The target is a c-type cytochrome from an unclassified Ruegeria, with the sequence: MKHKTLLSAAVICAIGGLALADSHSEGEFAKQIKARQAQMTIYSYNLGILGGMAKGEAEYDSEAAALAANNLAVATTIWMPSTWPQGSDNAATKGTRALPAIWEKFEDVGAKSQNLATAVAKLQESAGTDLDSLKAAIGPVGEACGACHKPYRAEK

The starting design is a 66-residue minibinder: MKFKEDFTDEDLDELYDKAEERLEKNPDDFEAKFFSAYLTALQDGDPEFRRASLRQYKNEFKDFLD

The site is mostly helical. The binder's second helix lies across target residues M40 to K55 and K135 to R153, a surface dotted with glycines and bordered by charged side chains, while its first and third helices touch the flanks. All complexes described here are computed models, and the binding outcomes are predictions drawn from them, not measurements.

Step 1 is D46→T/P47→Y. Binder D46, in a loop, forms a salt bridge with target K34 and a backbone hydrogen bond to target T41, while P47, in helix 3, grazes target Q37. For this variant, predicted binding deteriorates. No reliable placement emerges, so neither mutation can be singled out, and the starting design remains the running best.

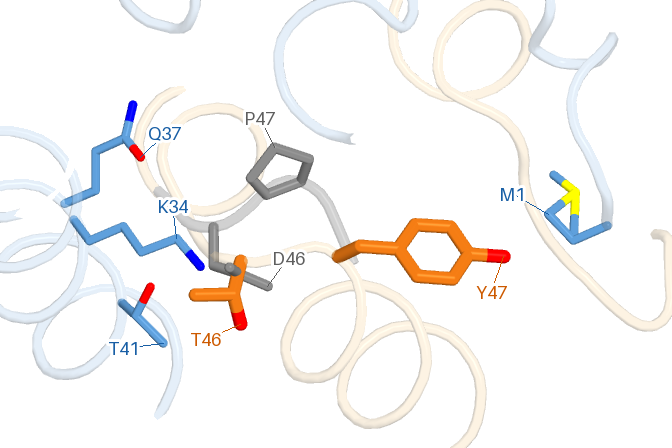
D46→T/P47→Y near target K34, Q37 and T41, with old side chains gray, new ones orange and target residues blue. The close-ups each come from a single predicted structure, whose polar contacts are dashed; the text goes by what most predictions agree on, which may be fewer bonds.

Step 2 is S36→I, at a helix 2 serine with no stable target contact. On the prediction, I'd call it a big winner for binding, and it is carried forward. The isoleucine rests on target G142, while binder A37 shifts from that glycine to target L47 and V141. A nonpolar side chain may cover the exposed backbone at the glycine and help seat the helix.

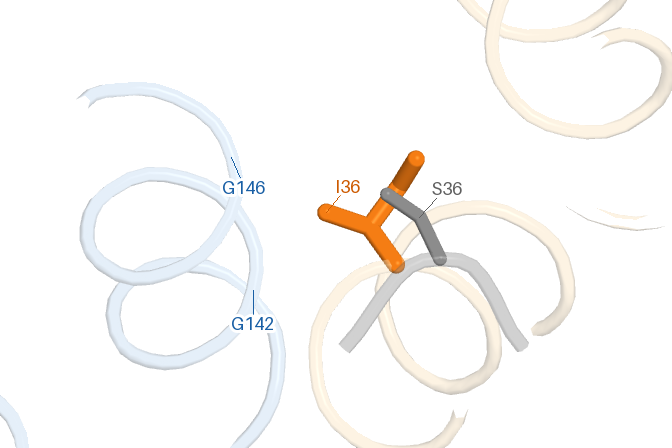
S36→I near target G142 and G146.

Step 3, A41→Y, replaces a helix 2 alanine that lies against target Y43 and S44. In the model, this renders the binder far less sticky toward the target. The ring additionally reaches target M40, L47 and C145, but binder I36 loses target G142 and binder A37 loses L47. The extra bulk probably wedges the helix away from its seat.

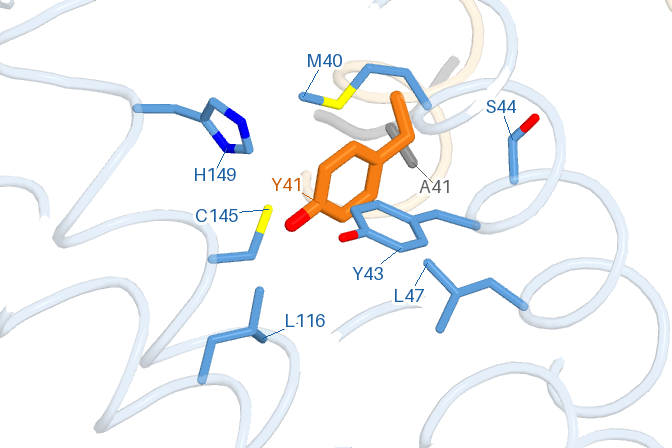
A41→Y among target M40, Y43, S44, L47 and C145.

Step 4 is Y16→T, in helix 1, where the tyrosine leans on target H149. Its predicted affinity is greatly diminished versus the running best. Threonine makes no lasting contact, and binder I36, A37 and T40 each lose some packing. The ring seems to span a gap that threonine cannot, steadying the neighboring helix too.

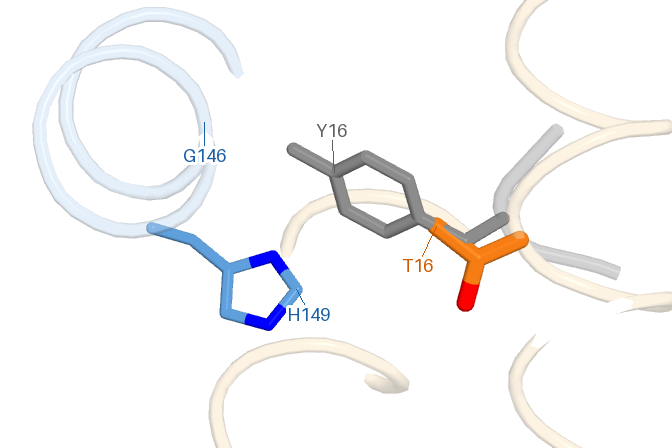
Y16→T near target G146 and H149.

Step 5 is F34→W, in helix 2, where phenylalanine touches target G51, K55 and I138. Scoring against the target places it above the running best, and it joins S36→I. Tryptophan keeps those partners, meets target L47 and hydrogen-bonds to its backbone. The indole NH, a donor that phenylalanine lacks, plausibly explains the gain. Binder I36 meanwhile loses target G142, so that contact appears dispensable.

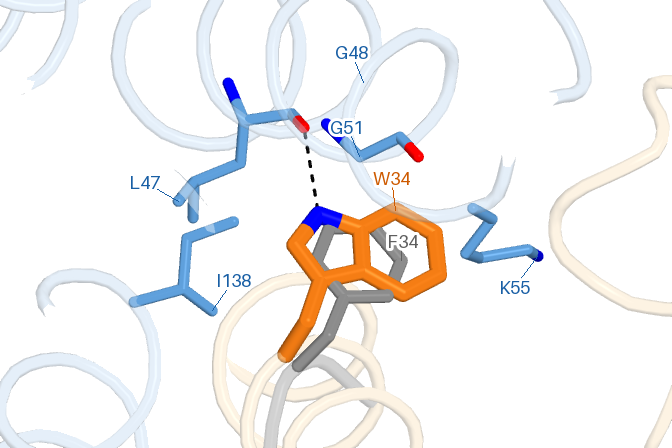
F34→W among target L47, G51, K55 and I138.

Step 6 is Y38→F/E60→Y. Binder Y38, in helix 2, covers target S44, L47 and G48, while E60, in helix 3, brushes target G48 and K55. For this variant, binding is expected to weaken. F38 loses target L47, and Y60 settles against target G52, G51 and E57. The lost packing or the lost negative charge could be responsible, but the pair cannot be separated here.

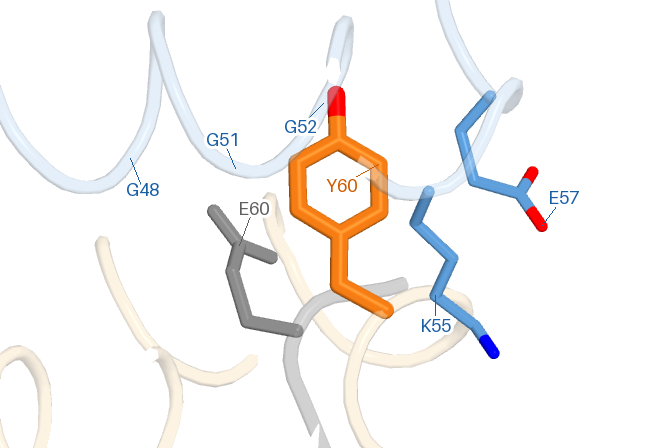
E60→Y near target G51, G52, K55 and E57.

Step 7, A37→P, changes a helix 2 alanine nestled against target L47, V141 and C145. I'd call it a predicted loser for binding. Proline touches target G142 and C145, while binder Y16 loses target H149 and binder K33 loses its salt bridge to target E143. Lacking a backbone NH, proline likely distorts the helix.

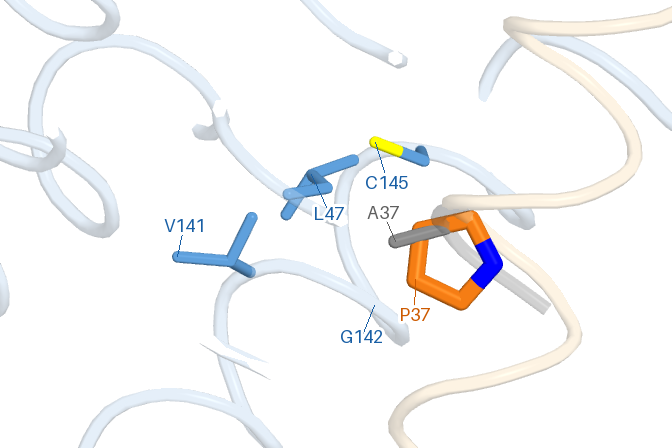
A37→P among target L47, V141, G142 and C145.

Step 8 is P47→I, at the helix 3 proline that skims target Q37. As modeled, it leaves the binder less sticky. Isoleucine finds no steady partner, and the contacts explain little. Proline may suit the start of this helix, which would also fit step 1.

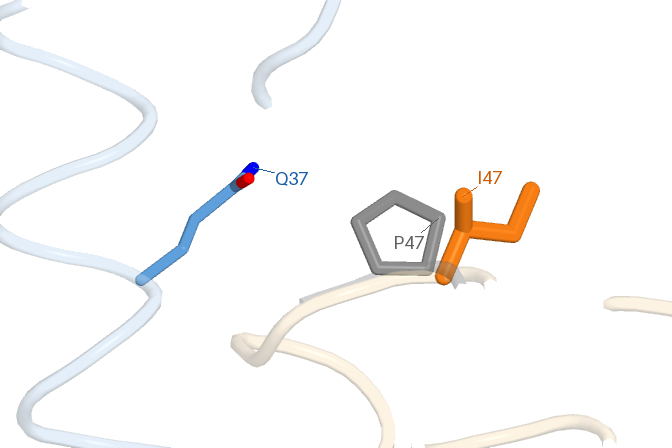
P47→I near target Q37.

Step 9 is E20→I, at a helix 1 glutamate salt-bridged to target K150. Computed affinity is diminished versus the running best. Isoleucine holds no contact with the target, and the missing charge pair is the likely cost.

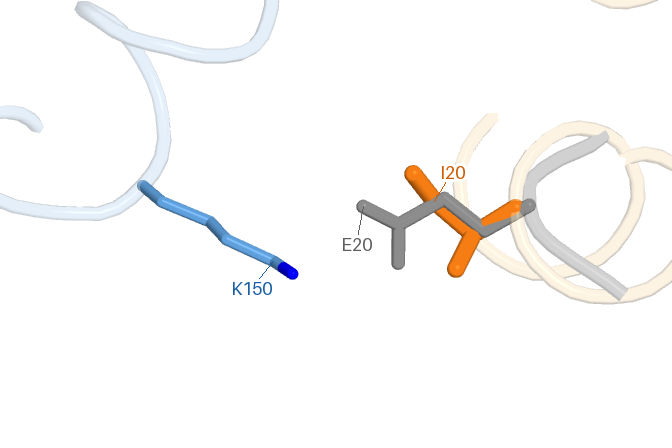
E20→I near target K150.

Step 10 is L39→A, at a helix 2 leucine with no persistent target contact. Scoring places it about level with the running best, so leucine stays. Alanine likewise has no partner, suggesting that this position contributes little to the interface.

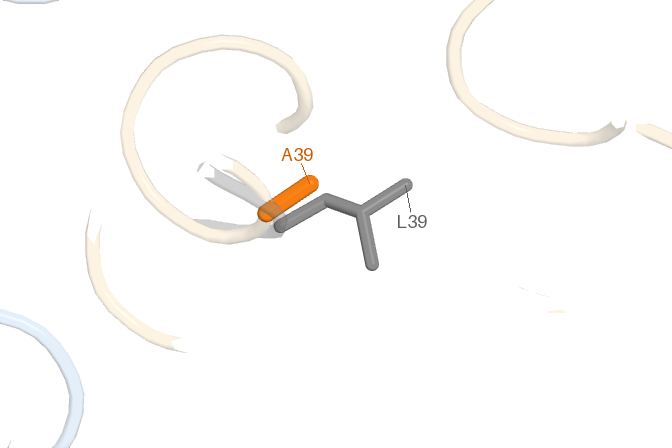
L39→A, with no target residue close enough to draw.

Step 11, E60→D, shortens the helix 3 glutamate that lightly touches target G48 and K55. For this variant, modeled binding deteriorates. Aspartate forms a salt bridge with target K55 but also sits close to target E57. Repulsion between the two acids may outweigh the new attraction.

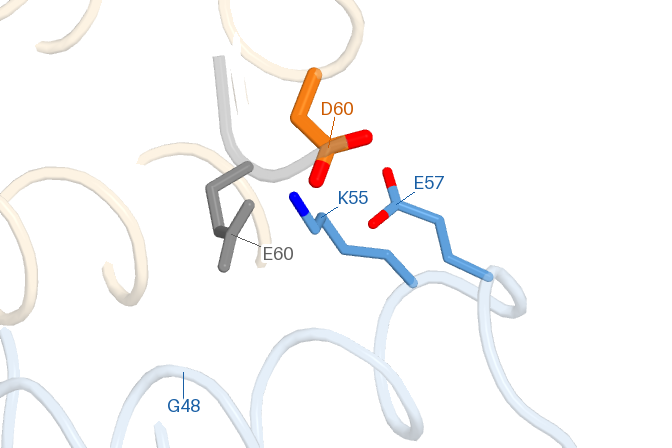
E60→D near target G48, K55 and E57.

Step 12 is E31→N, at a helix 2 glutamate lying against target K55. Going by the model, I'd call it a loser for binding. Asparagine scarcely reaches the lysine, which is probably better served by a longer, negatively charged neighbor.

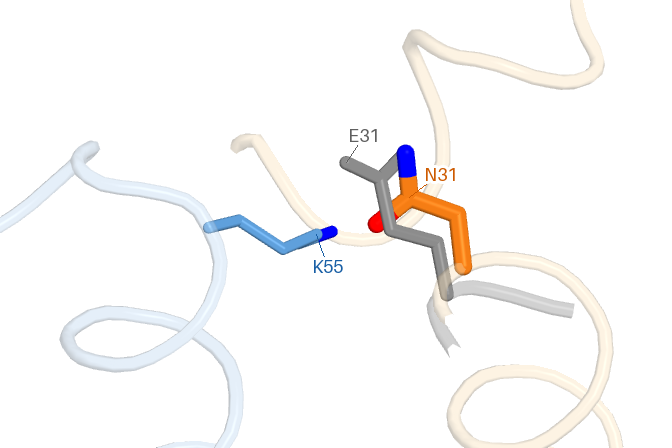
E31→N near target K55.

Step 13 is K33→H/Y38→F, both in helix 2. K33 contacts target G139 and forms a salt bridge with target E143, while Y38 covers target S44, L47 and G48. In the prediction, the pair renders the binder far stickier, and both mutations enter the running best.

Histidine gives up the salt bridge but fits against target I138, G139 and E143, with a hydrogen bond to the G139 backbone. F38 retains the tyrosine's partners. Elsewhere, binder E31 gains a salt bridge to target K55, and binder Y57 meets target G48 and bonds to the backbone of target I49, although binder W34 loses target K55 and I138. The new backbone bonds may underlie the gain. Neither mutation is tested alone, however, and Y38→F also belongs to the losing pair in step 6, so the credit goes to the combination.

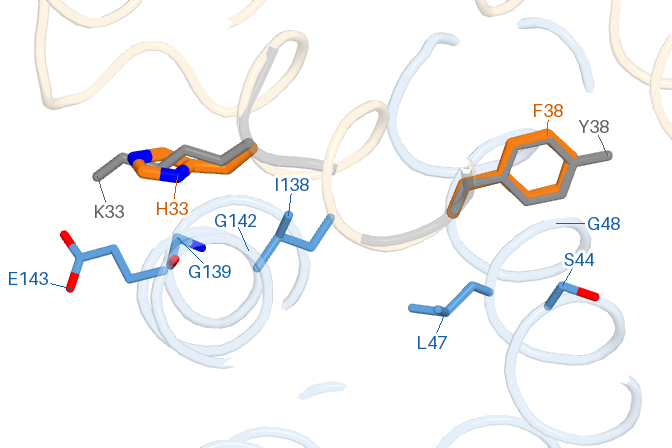
K33→H/Y38→F with target S44, L47, G48, I138, G139 and E143.

Step 14 is D13→K/T40→K. Binder D13, in helix 1, forms a salt bridge with target R97 and touches target K156, while T40, in helix 2, rests on target H149. Predicted affinity is sharply diminished versus the running best. The variant has no dependable bound arrangement from which to read contacts. Lysines facing this basic patch plausibly meet repulsion, though either mutation might dominate.

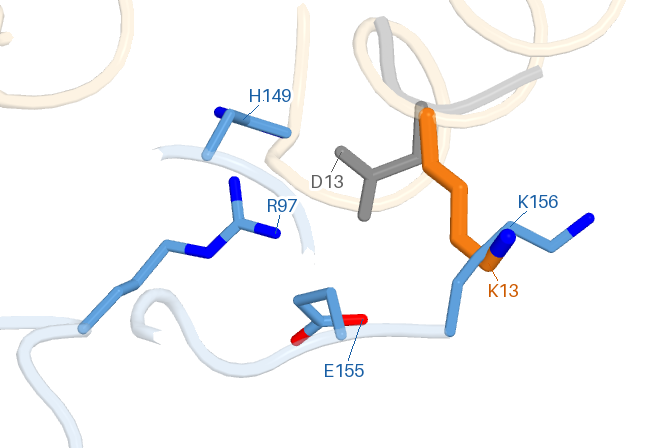
D13→K, with the variant laid onto the earlier design's pose, near target R97, H149, E155 and K156.

Step 15 is Q43→D, at a helix 2 glutamine now only just reaching target R97 and R153. Scoring places it far below the running best. Aspartate merely grazes R153, forming no salt bridge. Farther away, binder E31 loses its salt bridge, Y57 its hydrogen bond and N59 its contact with target E57. The binder may shift as a whole, but the local contacts do not explain so large a drop.

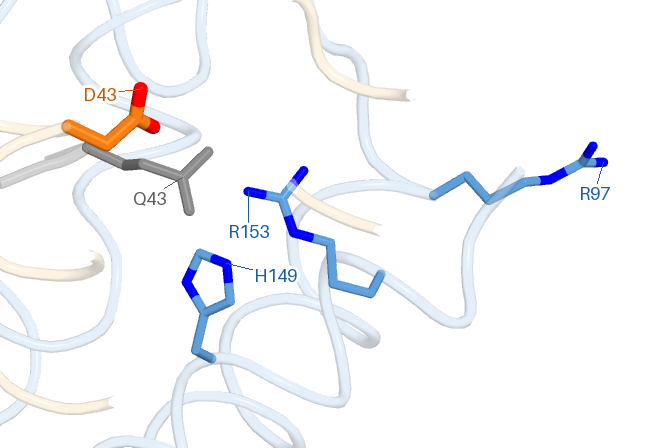
Q43→D near target R97, H149 and R153.

Step 16 is E60→G. This helix 3 glutamate now lies against target G52, K55 and E57, with a backbone hydrogen bond to K55. For this variant, predicted binding deteriorates greatly. Glycine makes only a backbone hydrogen bond to target E57, and binder E31 and D63 both lose salt bridges to target K55. Removing the side chain and loosening the helix probably disorganizes the contacts around that lysine.

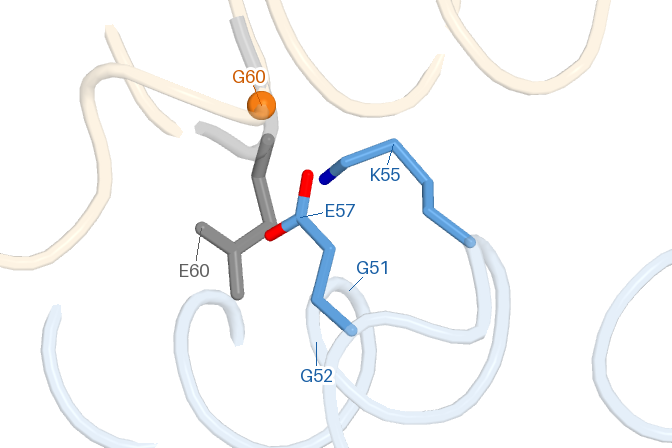
E60→G near target G51, G52, K55 and E57.

The overall best design is S36→I/F34→W/K33→H/Y38→F, from step 13. It is predicted to bind far better than the start, and its interface is modeled with confidence. Its sequence is: MKFKEDFTDEDLDELYDKAEERLEKNPDDFEAHWFIAFLTALQDGDPEFRRASLRQYKNEFKDFLD

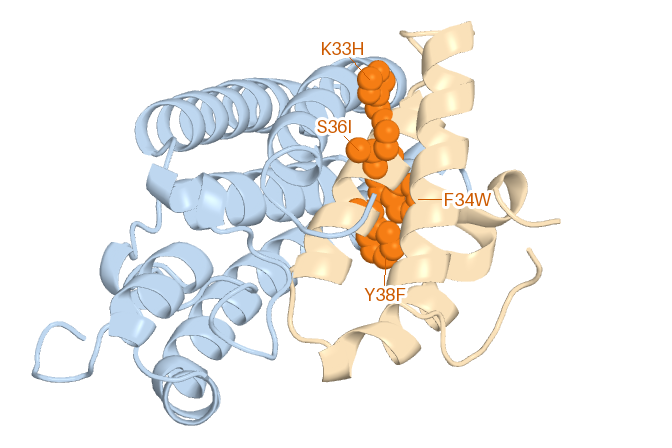
The final complex, with the target pale blue, the binder pale orange and the side chains changed by S36→I/F34→W/K33→H/Y38→F as orange spheres.

Against this target, the predictions favor a second helix seated closely on the glycine-rich surface. Binder H33 and W34 offer rings that also hydrogen-bond to the target backbone, with H33 supported only in combination with the aromatic F38. Isoleucine is preferred over serine at binder position 36, although it has no steady target contact in the final model. Positions 37 and 41 favor small, helix-friendly alanine, whereas 39 tolerates trimming.

At the flanks, the models favor acidic binder residues facing the target's basic ones: E20 by K150, E31 and E60 by K55 and, on evidence from paired mutations only, D13 by R97 and D46 by K34. They also favor keeping binder Y16, Q43 and P47, despite their lack of firm contacts in the final model. They disfavor bulk at 41, proline at 37, lysines at 13 and 40 together, and shorter side chains at 60. Added packing or a new salt bridge does not by itself improve predicted binding, so each must be judged alongside what happens to the rest of the interface.